Nanobody design against an archaeal MarR-type protein

The site on this target is a largely helical surface where greasy side chains lie among acidic and basic ones. A binder has to cover the nonpolar parts without burying a charge that has no partner. The target is an HTH marR-type domain-containing protein from Archaea, possibly just one domain of it, and the binder is a 119-residue nanobody. All structures and binding effects here are inferred by computation, and none is observed.

Target sequence: MGESLQEFFVNVKSAKILVNLSNPSTDNYASEISSNVGCTYSHTVRILHKFDDRGLVETNKEGRKKMIELTEDGRDIAQDLGDLIHSLQQAEN

Starting nanobody: QVQLQESGGGLVQAGGSLRLSCAASGITFRNRFAAWYRQTPGKQRERIAIIVLLDLILYVDSVKGRFTISRDDAKNTMYLQMNSLIPEDTAVYYCNLIARHSGVRYEFWGRGTQVTVSS

A model of the two together, with the target as the first chain:
Amino acid sequence: MGESLQEFFVNVKSAKILVNLSNPSTDNYASEISSNVGCTYSHTVRILHKFDDRGLVETNKEGRKKMIELTEDGRDIAQDLGDLIHSLQQAEN
Amino acid sequence: QVQLQESGGGLVQAGGSLRLSCAASGITFRNRFAAWYRQTPGKQRERIAIIVLLDLILYVDSVKGRFTISRDDAKNTMYLQMNSLIPEDTAVYYCNLIARHSGVRYEFWGRGTQVTVSS
Repeated sequence: MGESLQEFFVNVKSAKILVNLSNPSTDNYASEISSNVGCTYSHTVRILHKFDDRGLVETNKEGRKKMIELTEDGRDIAQDLGDLIHSLQQAEN
Repeated sequence: QVQLQESGGGLVQAGGSLRLSCAASGITFRNRFAAWYRQTPGKQRERIAIIVLLDLILYVDSVKGRFTISRDDAKNTMYLQMNSLIPEDTAVYYCNLIARHSGVRYEFWGRGTQVTVSS
């Protein structure tokens, strides 16, 4: 893979969303996710629906708010993504 | 038991095309990272294309624009369309699939298929 880590994340919003969801220190409402990754809200919701269709995320109500959380399958994919990101960092060096 | 089976290799003239297939049994491509690697004698196996997440695909520079990786989840098959082939593309091509369950990583490989590009 000859692409830099920055090009990877600039060009793939789904990867940024998954990385954001795997960070335990972030609030994972759809609006916060869209703000953190620099996507429109509607694009973020579209990606989250695709993740949900594949069983990678679930929505949990916290009072009147909806939190987006990774499923076990989603966490496994996030770990595989982390491995890929690490390998791209090694190729830049 | 898990098996990955490549097909579609062979001899082709420079400038030609081939389509490789990788059929999986005992495991599915859906929600998994899948890749094509190639290896020439005396060199390390190289990942040339990988498909991850929904539509995220990465290629090495040497094949970008000429090769297209894809998968058909309904047929449980991954493909590599190889266009504008050059002699430097001569290699054994391997199908690779990564699975993870509860954090434990498993990696599966096909036996490989030979691609030979003649000038």

Numbering is sequential along each chain, with no antibody scheme. In the starting model, the binder's CDR2 lays Leu53, Leu54, Leu56 and Leu58 against the target, and Phe33 of CDR1 rests on target Ile77, Asp80 and Leu81. In CDR3, Arg100 forms salt bridges with target Asp80 and Asp83. Each round makes swaps in the binder and is compared with the parent, the best design so far.

If isoleucine 50 to proline and leucine 54 to proline are tested together, the design should come out far behind the parent. Binder Ile50 only grazes target Leu84, while Leu54 lies against target Lys50, Phe51 and Arg54. The variant cannot be placed reliably. Prolines remove backbone hydrogen-bond donors and may distort CDR2, though the two effects cannot be separated.

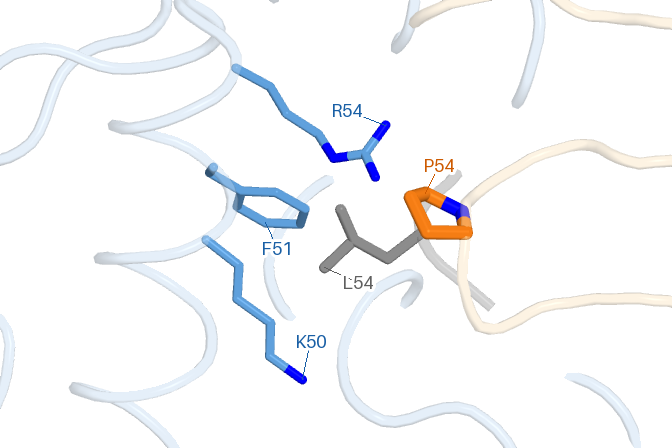
Leucine 54 to proline, laid onto the parent's pose near target Lys50, Phe51 and Arg54, with the old side chain gray, the new one orange and target residues blue. In every panel, a dashed line is a polar contact in that particular model; the text goes by what most predictions agree on, which may be fewer bonds.

The binder is next altered by leucine 53 to asparagine, and its predicted grip loosens greatly. Leu53 nestles against target Ala15 and Leu18, and with asparagine no dependable pose emerges. The two side chains are similar in size, so the likely cost is putting a polar amide into a nonpolar patch.

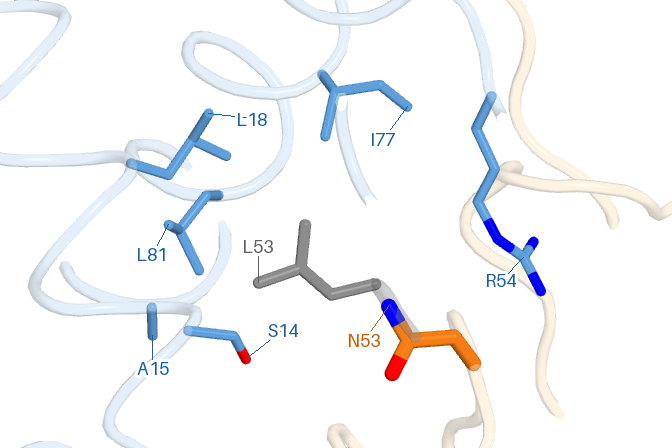
Leucine 53 to asparagine, laid onto the parent's pose near target Ala15, Leu18 and Leu81.

Round three pairs asparagine 31 to tryptophan with leucine 58 to isoleucine: predicted binding is far looser than the parent's. Binder Asn31 hydrogen-bonds to the backbone of target Arg54, and Leu58 touches target Glu3 and Phe8. The variant's placement is uncertain. Either the bulky indole or the changed branching at 58 could be responsible.

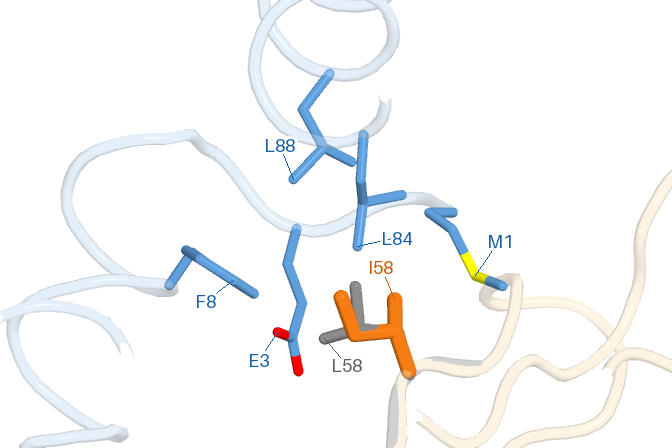
Leucine 58 to isoleucine, laid onto the parent's pose near target Glu3 and Phe8.

Owing to isoleucine 50 to valine and tyrosine 59 to arginine, the modelled complex weakens. Valine loses the faint contact with target Leu84. Binder Arg59 gains a hydrogen bond to target Phe8 that tyrosine lacks, but it runs between backbones and does not use the new charge. The pose shifts, and despite some fresh contacts, binder Leu53 leaves target Leu18 and binder Val52 leaves target Leu84, which may outweigh the gains.

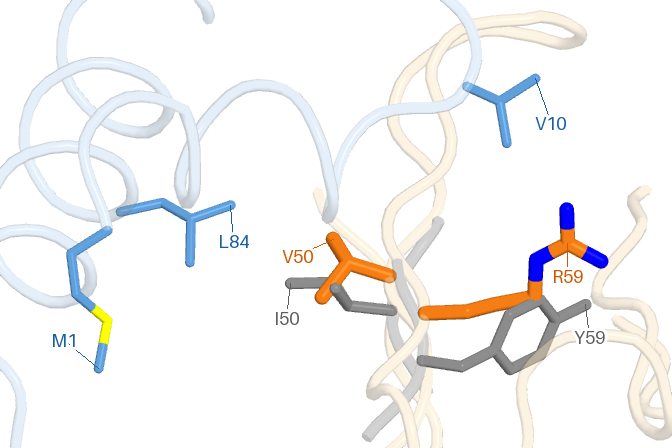
Tyrosine 59 to arginine and isoleucine 50 to valine, with target Met1, Val10 and Leu84.

With leucine 56 to tyrosine and isoleucine 98 to aspartate, the design should fall far behind the parent. Binder Leu56 sits against target Phe8 and Val12, and Ile98 brushes target Asp80. No trustworthy pose results. Tyrosine may crowd the first spot, and aspartate may be repelled at the second.

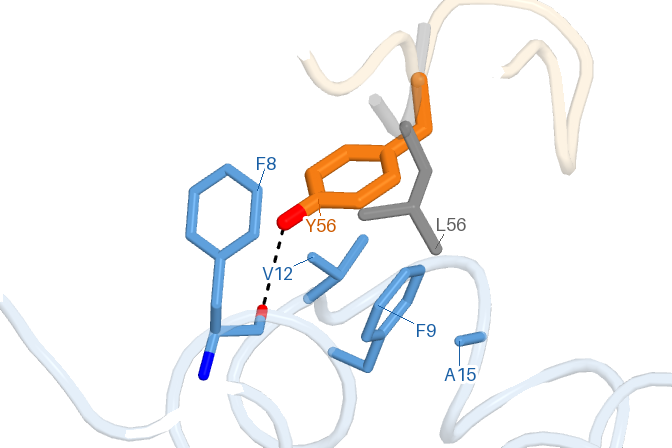
Leucine 56 to tyrosine, with target Phe8, Val12 and Ala15.

Serine 102 to glycine and glycine 103 to serine alter CDR3, and the computed grip loosens. Both original residues hydrogen-bond through their backbones to target Asp76, whereas the variant has no reliable placement. Glycine allows backbone angles that serine disfavors, so moving it may reshape the turn.

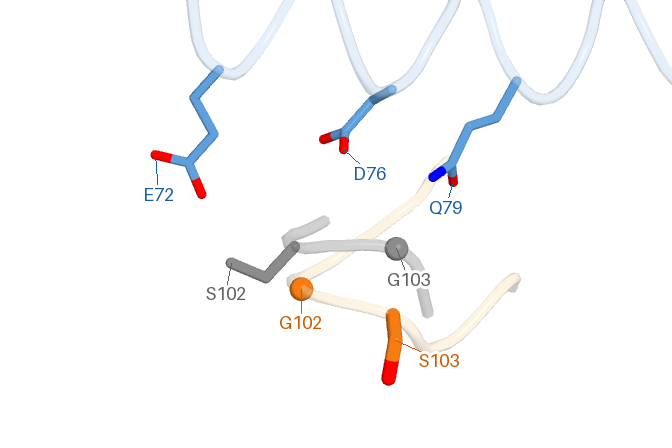
Serine 102 to glycine and glycine 103 to serine, with target Glu72, Asp76 and Gln79.

Round seven is leucine 54 to phenylalanine: predicted binding is about on par with the parent's. The ring meets the same target residues as leucine, Lys50, Phe51 and Arg54, while binder Val52 loses touch with target Leu84. This spot seems to have room for a larger hydrophobe without rewarding it, and the parent keeps leucine.

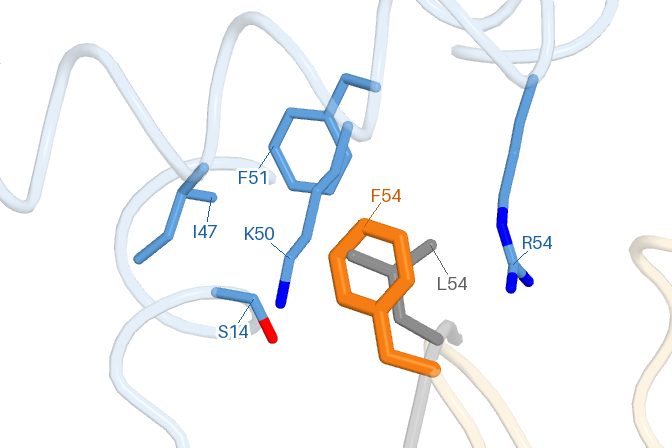
Leucine 54 to phenylalanine, with target Ile47, Lys50, Phe51 and Arg54.

With histidine 101 to leucine, the modelled complex weakens sharply. Binder His101 makes only glancing contact with target Asp76, yet the variant has no convincing pose. The contacts do not explain a loss this large.

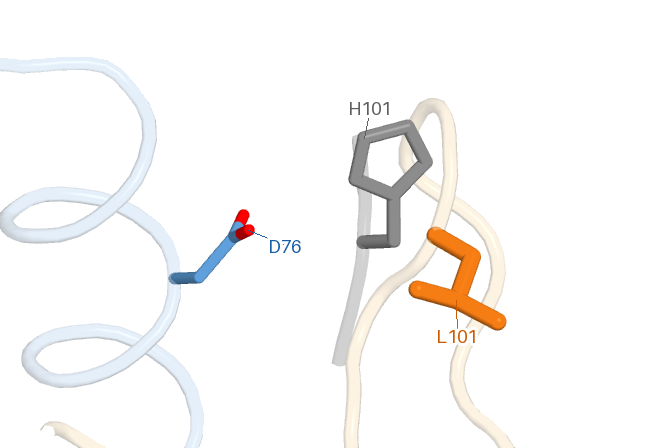
Histidine 101 to leucine, with target Asp76.

If leucine 58 to phenylalanine is tested, it should land far behind the parent. Leucine's contacts with target Glu3 and Phe8 give way to an uncertain placement. A ring might seem a natural partner for Phe8, but there may be too little room for one.

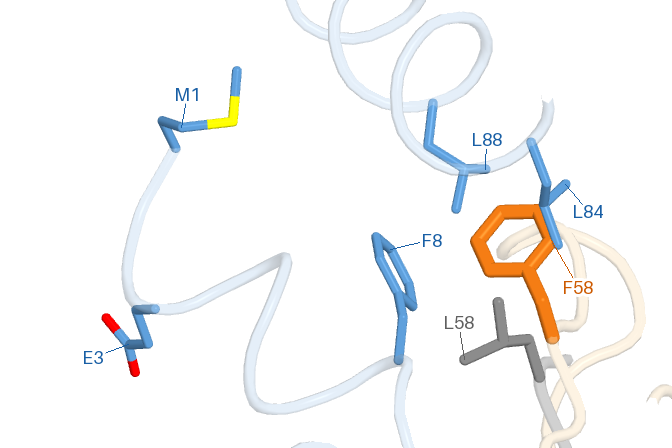
Leucine 58 to phenylalanine, with target Glu3, Phe8 and Leu88.

Isoleucine 50 to valine and serine 102 to glycine now appear together, and the predicted grip slackens. Neither new residue holds a lasting contact, so the touch on target Leu84 and the backbone bond to target Asp76 both go. Binder Gly103 also loses its bond to Asp76, which suggests that the CDR3 tip has come loose, although neither swap is isolated.

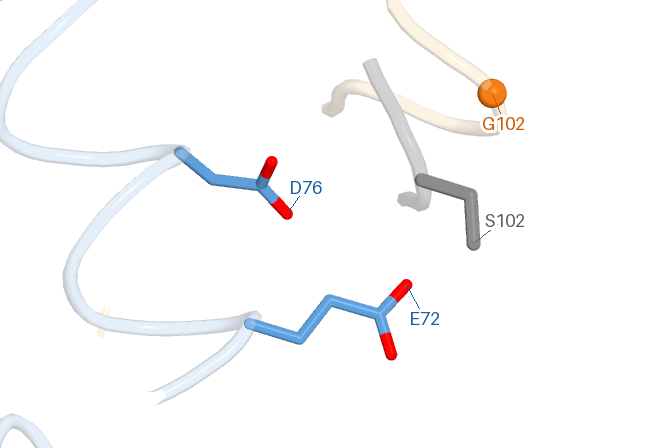
Serine 102 to glycine, with target Glu72 and Asp76.

Round eleven combines leucine 56 to isoleucine with isoleucine 57 to glutamate: predicted binding is tighter than the parent's. Binder Ile56 keeps target Val12 but gives up Phe8, and position 57 has no lasting target contact before or after. Binder Asp55 gains a salt bridge with target Arg54, and binder Phe33 takes over from Val52 against target Leu84. The loop may be settling into a better fit, but neither swap can claim the credit alone. Both go into the new parent.

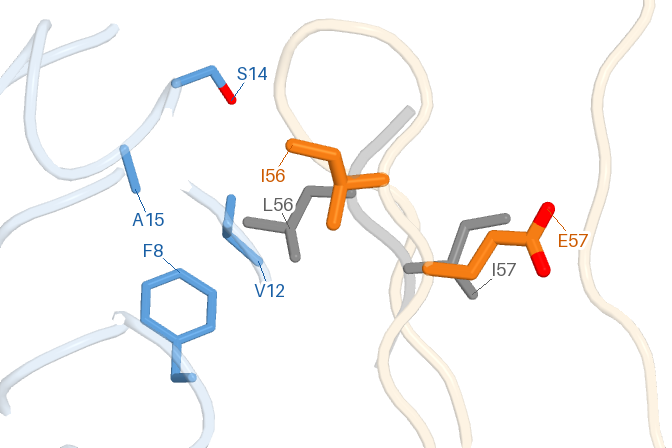
Leucine 56 to isoleucine and isoleucine 57 to glutamate, with target Phe8, Val12 and Ala15.

After leucine 53 to methionine and glycine 103 to lysine, the computed complex is much weaker. In this parent, binder Leu53 sits among target Ser14, Leu18, Phe51 and Leu81, and Gly103 bonds through its backbone to target Asp76. The variant finds no dependable pose. Methionine may fit the pocket poorly, or losing glycine may strain the turn.

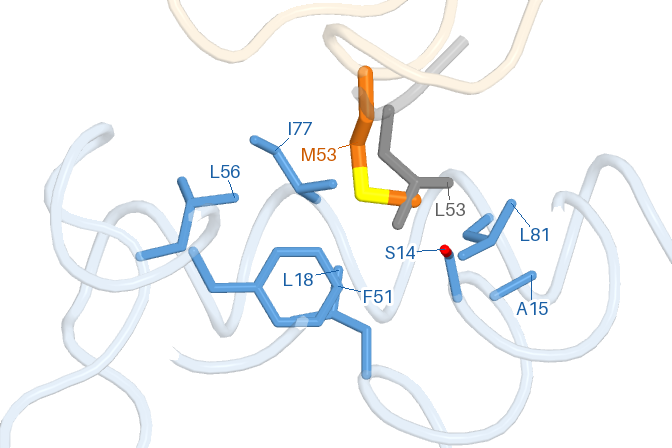
Leucine 53 to methionine, with target Ser14, Leu18, Phe51 and Leu81.

Tested alone, phenylalanine 33 to isoleucine should come out ahead of the parent. Isoleucine keeps the ring's contacts with target Asp80, Leu81 and Leu84 but releases Ile77. Binder Asn31 now reaches target Leu56 and Ile77, and binder Val52 reaches target Leu81. The smaller hydrophobe seems to let its neighbors close in, even though some contacts go, including the salt bridge from binder Asp55. The swap is carried forward.

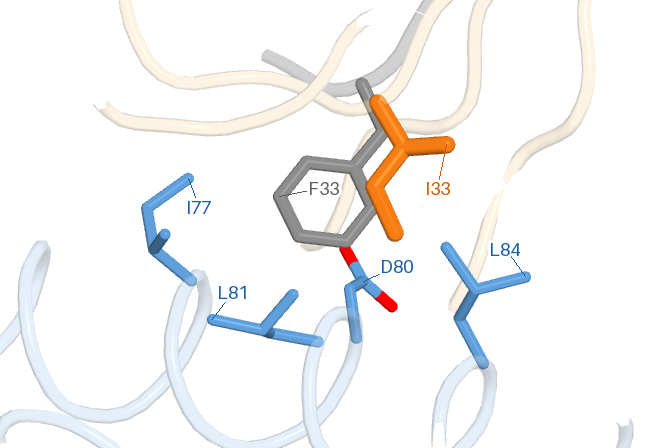
Phenylalanine 33 to isoleucine, with target Ile77, Asp80, Leu81 and Leu84.

The binder is then changed by leucine 58 to aspartate, and its predicted hold loosens drastically. Leucine rests on target Phe8, while the aspartate variant cannot be placed with confidence. A carboxylate probably pays heavily for shedding water beside an aromatic ring, and nearby target Glu7 may repel it.

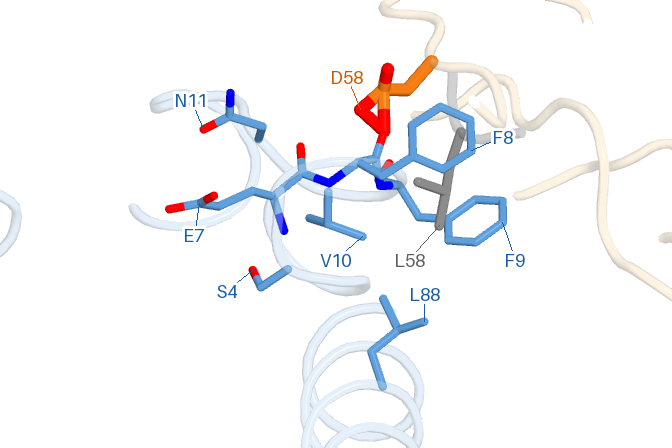
Leucine 58 to aspartate, with target Glu7, Phe8 and Leu88.

Round fifteen is leucine 54 to serine: predicted binding is looser than the parent's. Leucine here covers target Ile47, Lys50 and Phe51. Serine trades that for a hydrogen bond to target Arg54, and binder Asn31 comes away from target Arg54 and Ile77. An exposed polar bond appears to be a poor return for the lost nonpolar cover.

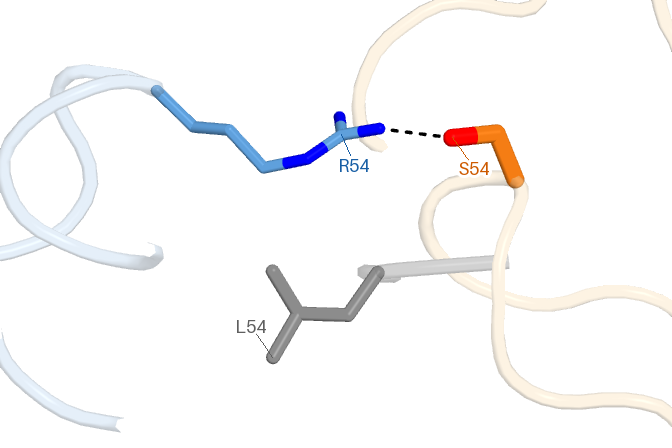
Leucine 54 to serine beside target Arg54, with the old binder laid onto the new pose.

Owing to isoleucine 33 to serine and alanine 99 to phenylalanine, the modelled complex weakens greatly. Binder Ile33 covers target Asp80, Leu81 and Leu84, and Ala99 just skims Asp80. No reliable pose remains. Serine may leave the leucines uncovered, or the new ring may crowd the acidic edge.

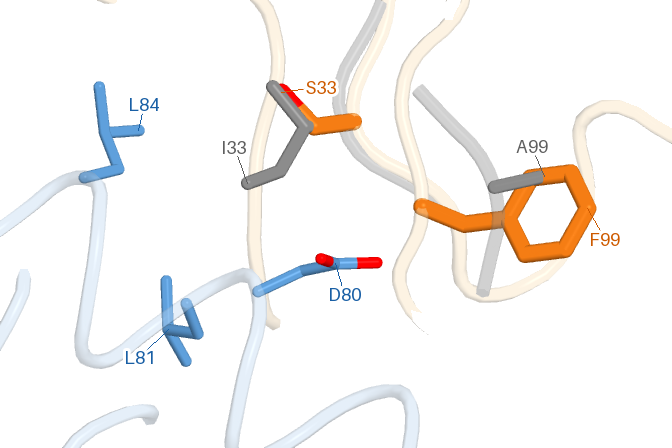
Isoleucine 33 to serine and alanine 99 to phenylalanine, laid onto the parent's pose near target Asp80, Leu81 and Leu84.

If arginine 105 to valine is tested, it should trail the parent by a wide margin. Both side chains only graze target Asp80, so direct contact explains little. The pose shifts, however, and although new contacts form, binder Asn31 and Val52 lose their hold on target Ile77 and Leu81, respectively. The positive charge may help orient CDR3 toward the acidic helix.

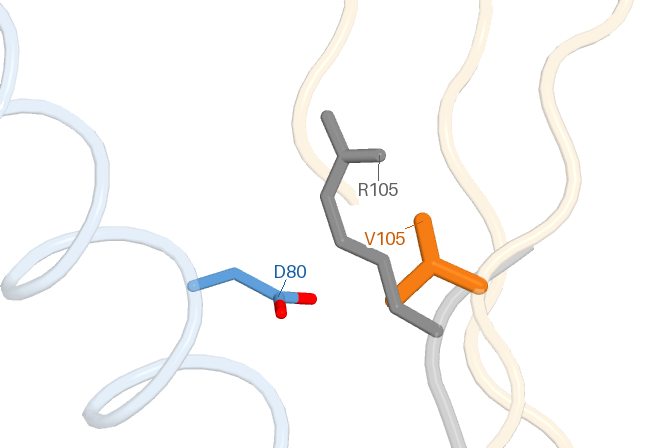
Arginine 105 to valine, with target Asp80.

Leucine 54 to valine shortens the side chain, and the computed grip loosens. Valine touches target Arg54 in place of Ile47, Lys50 and Phe51, and binder Asn31 again loses target Ile77. Since serine also falls behind while phenylalanine holds level, this position seems to need reach as well as nonpolar character.

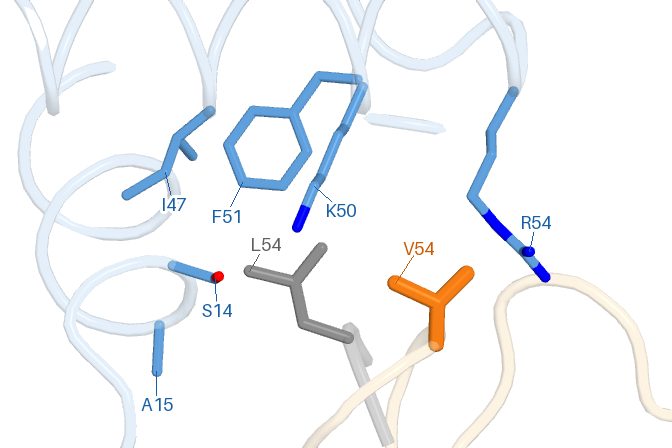
Leucine 54 to valine, with target Ile47, Lys50, Phe51 and Arg54.

Round nineteen is leucine 58 to alanine: predicted binding is tighter than the parent's. Alanine still touches target Phe8, so the contacts alone do not explain the gain. A methyl group may let the binder sit closer, a reading that fits the poor showing of bulky phenylalanine and charged aspartate here. The swap is kept.

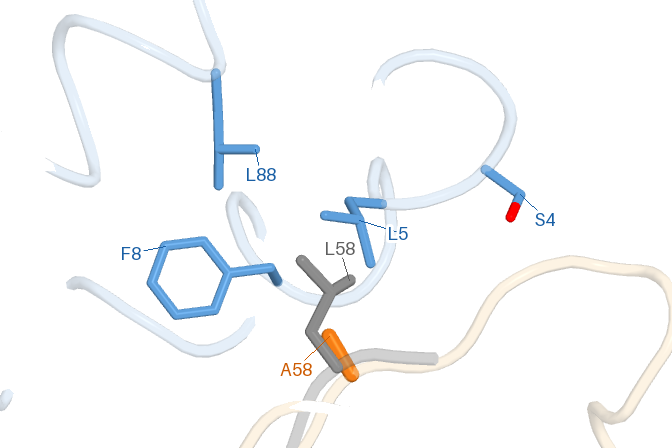
Leucine 58 to alanine, with target Ser4, Leu5, Phe8 and Leu88.

That design is the best overall. It carries phenylalanine 33 to isoleucine, leucine 56 to isoleucine, isoleucine 57 to glutamate and leucine 58 to alanine. Its interface is modelled with confidence, and it is predicted to bind far better than the start.

Final nanobody: QVQLQESGGGLVQAGGSLRLSCAASGITFRNRIAAWYRQTPGKQRERIAIIVLLDIEAYVDSVKGRFTISRDDAKNTMYLQMNSLIPEDTAVYYCNLIARHSGVRYEFWGRGTQVTVSS

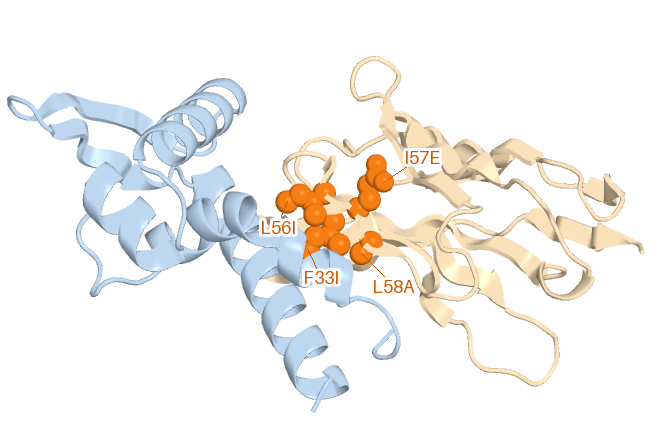
The whole final complex, with the target pale blue, the binder pale orange and the side chains that differ from the start as orange spheres.

The predictions favor a nonpolar center of carefully sized side chains. Binder position 53 suits leucine, set among target Leu18, Phe51, Leu56 and Leu81. Binder position 54 needs the reach of leucine or phenylalanine toward target Lys50 and Phe51. Isoleucine is preferred to phenylalanine at binder position 33, over target Leu81 and Leu84, and alanine to leucine at 58, beside target Phe8. Binder Ile56, against target Phe8, Asn11 and Val12, is supported only together with Glu57.

Along the acidic edge, the models favor keeping CDR3 as it is: Arg100 paired with target Asp80 and Asp83, the Ser102 and Gly103 backbone bonded to target Asp76, and His101 and Arg105 retained despite their light contact. They disfavor a polar amide at binder position 53, short side chains at 54, a ring or an acid at 58, and changes that disturb the CDR3 turn.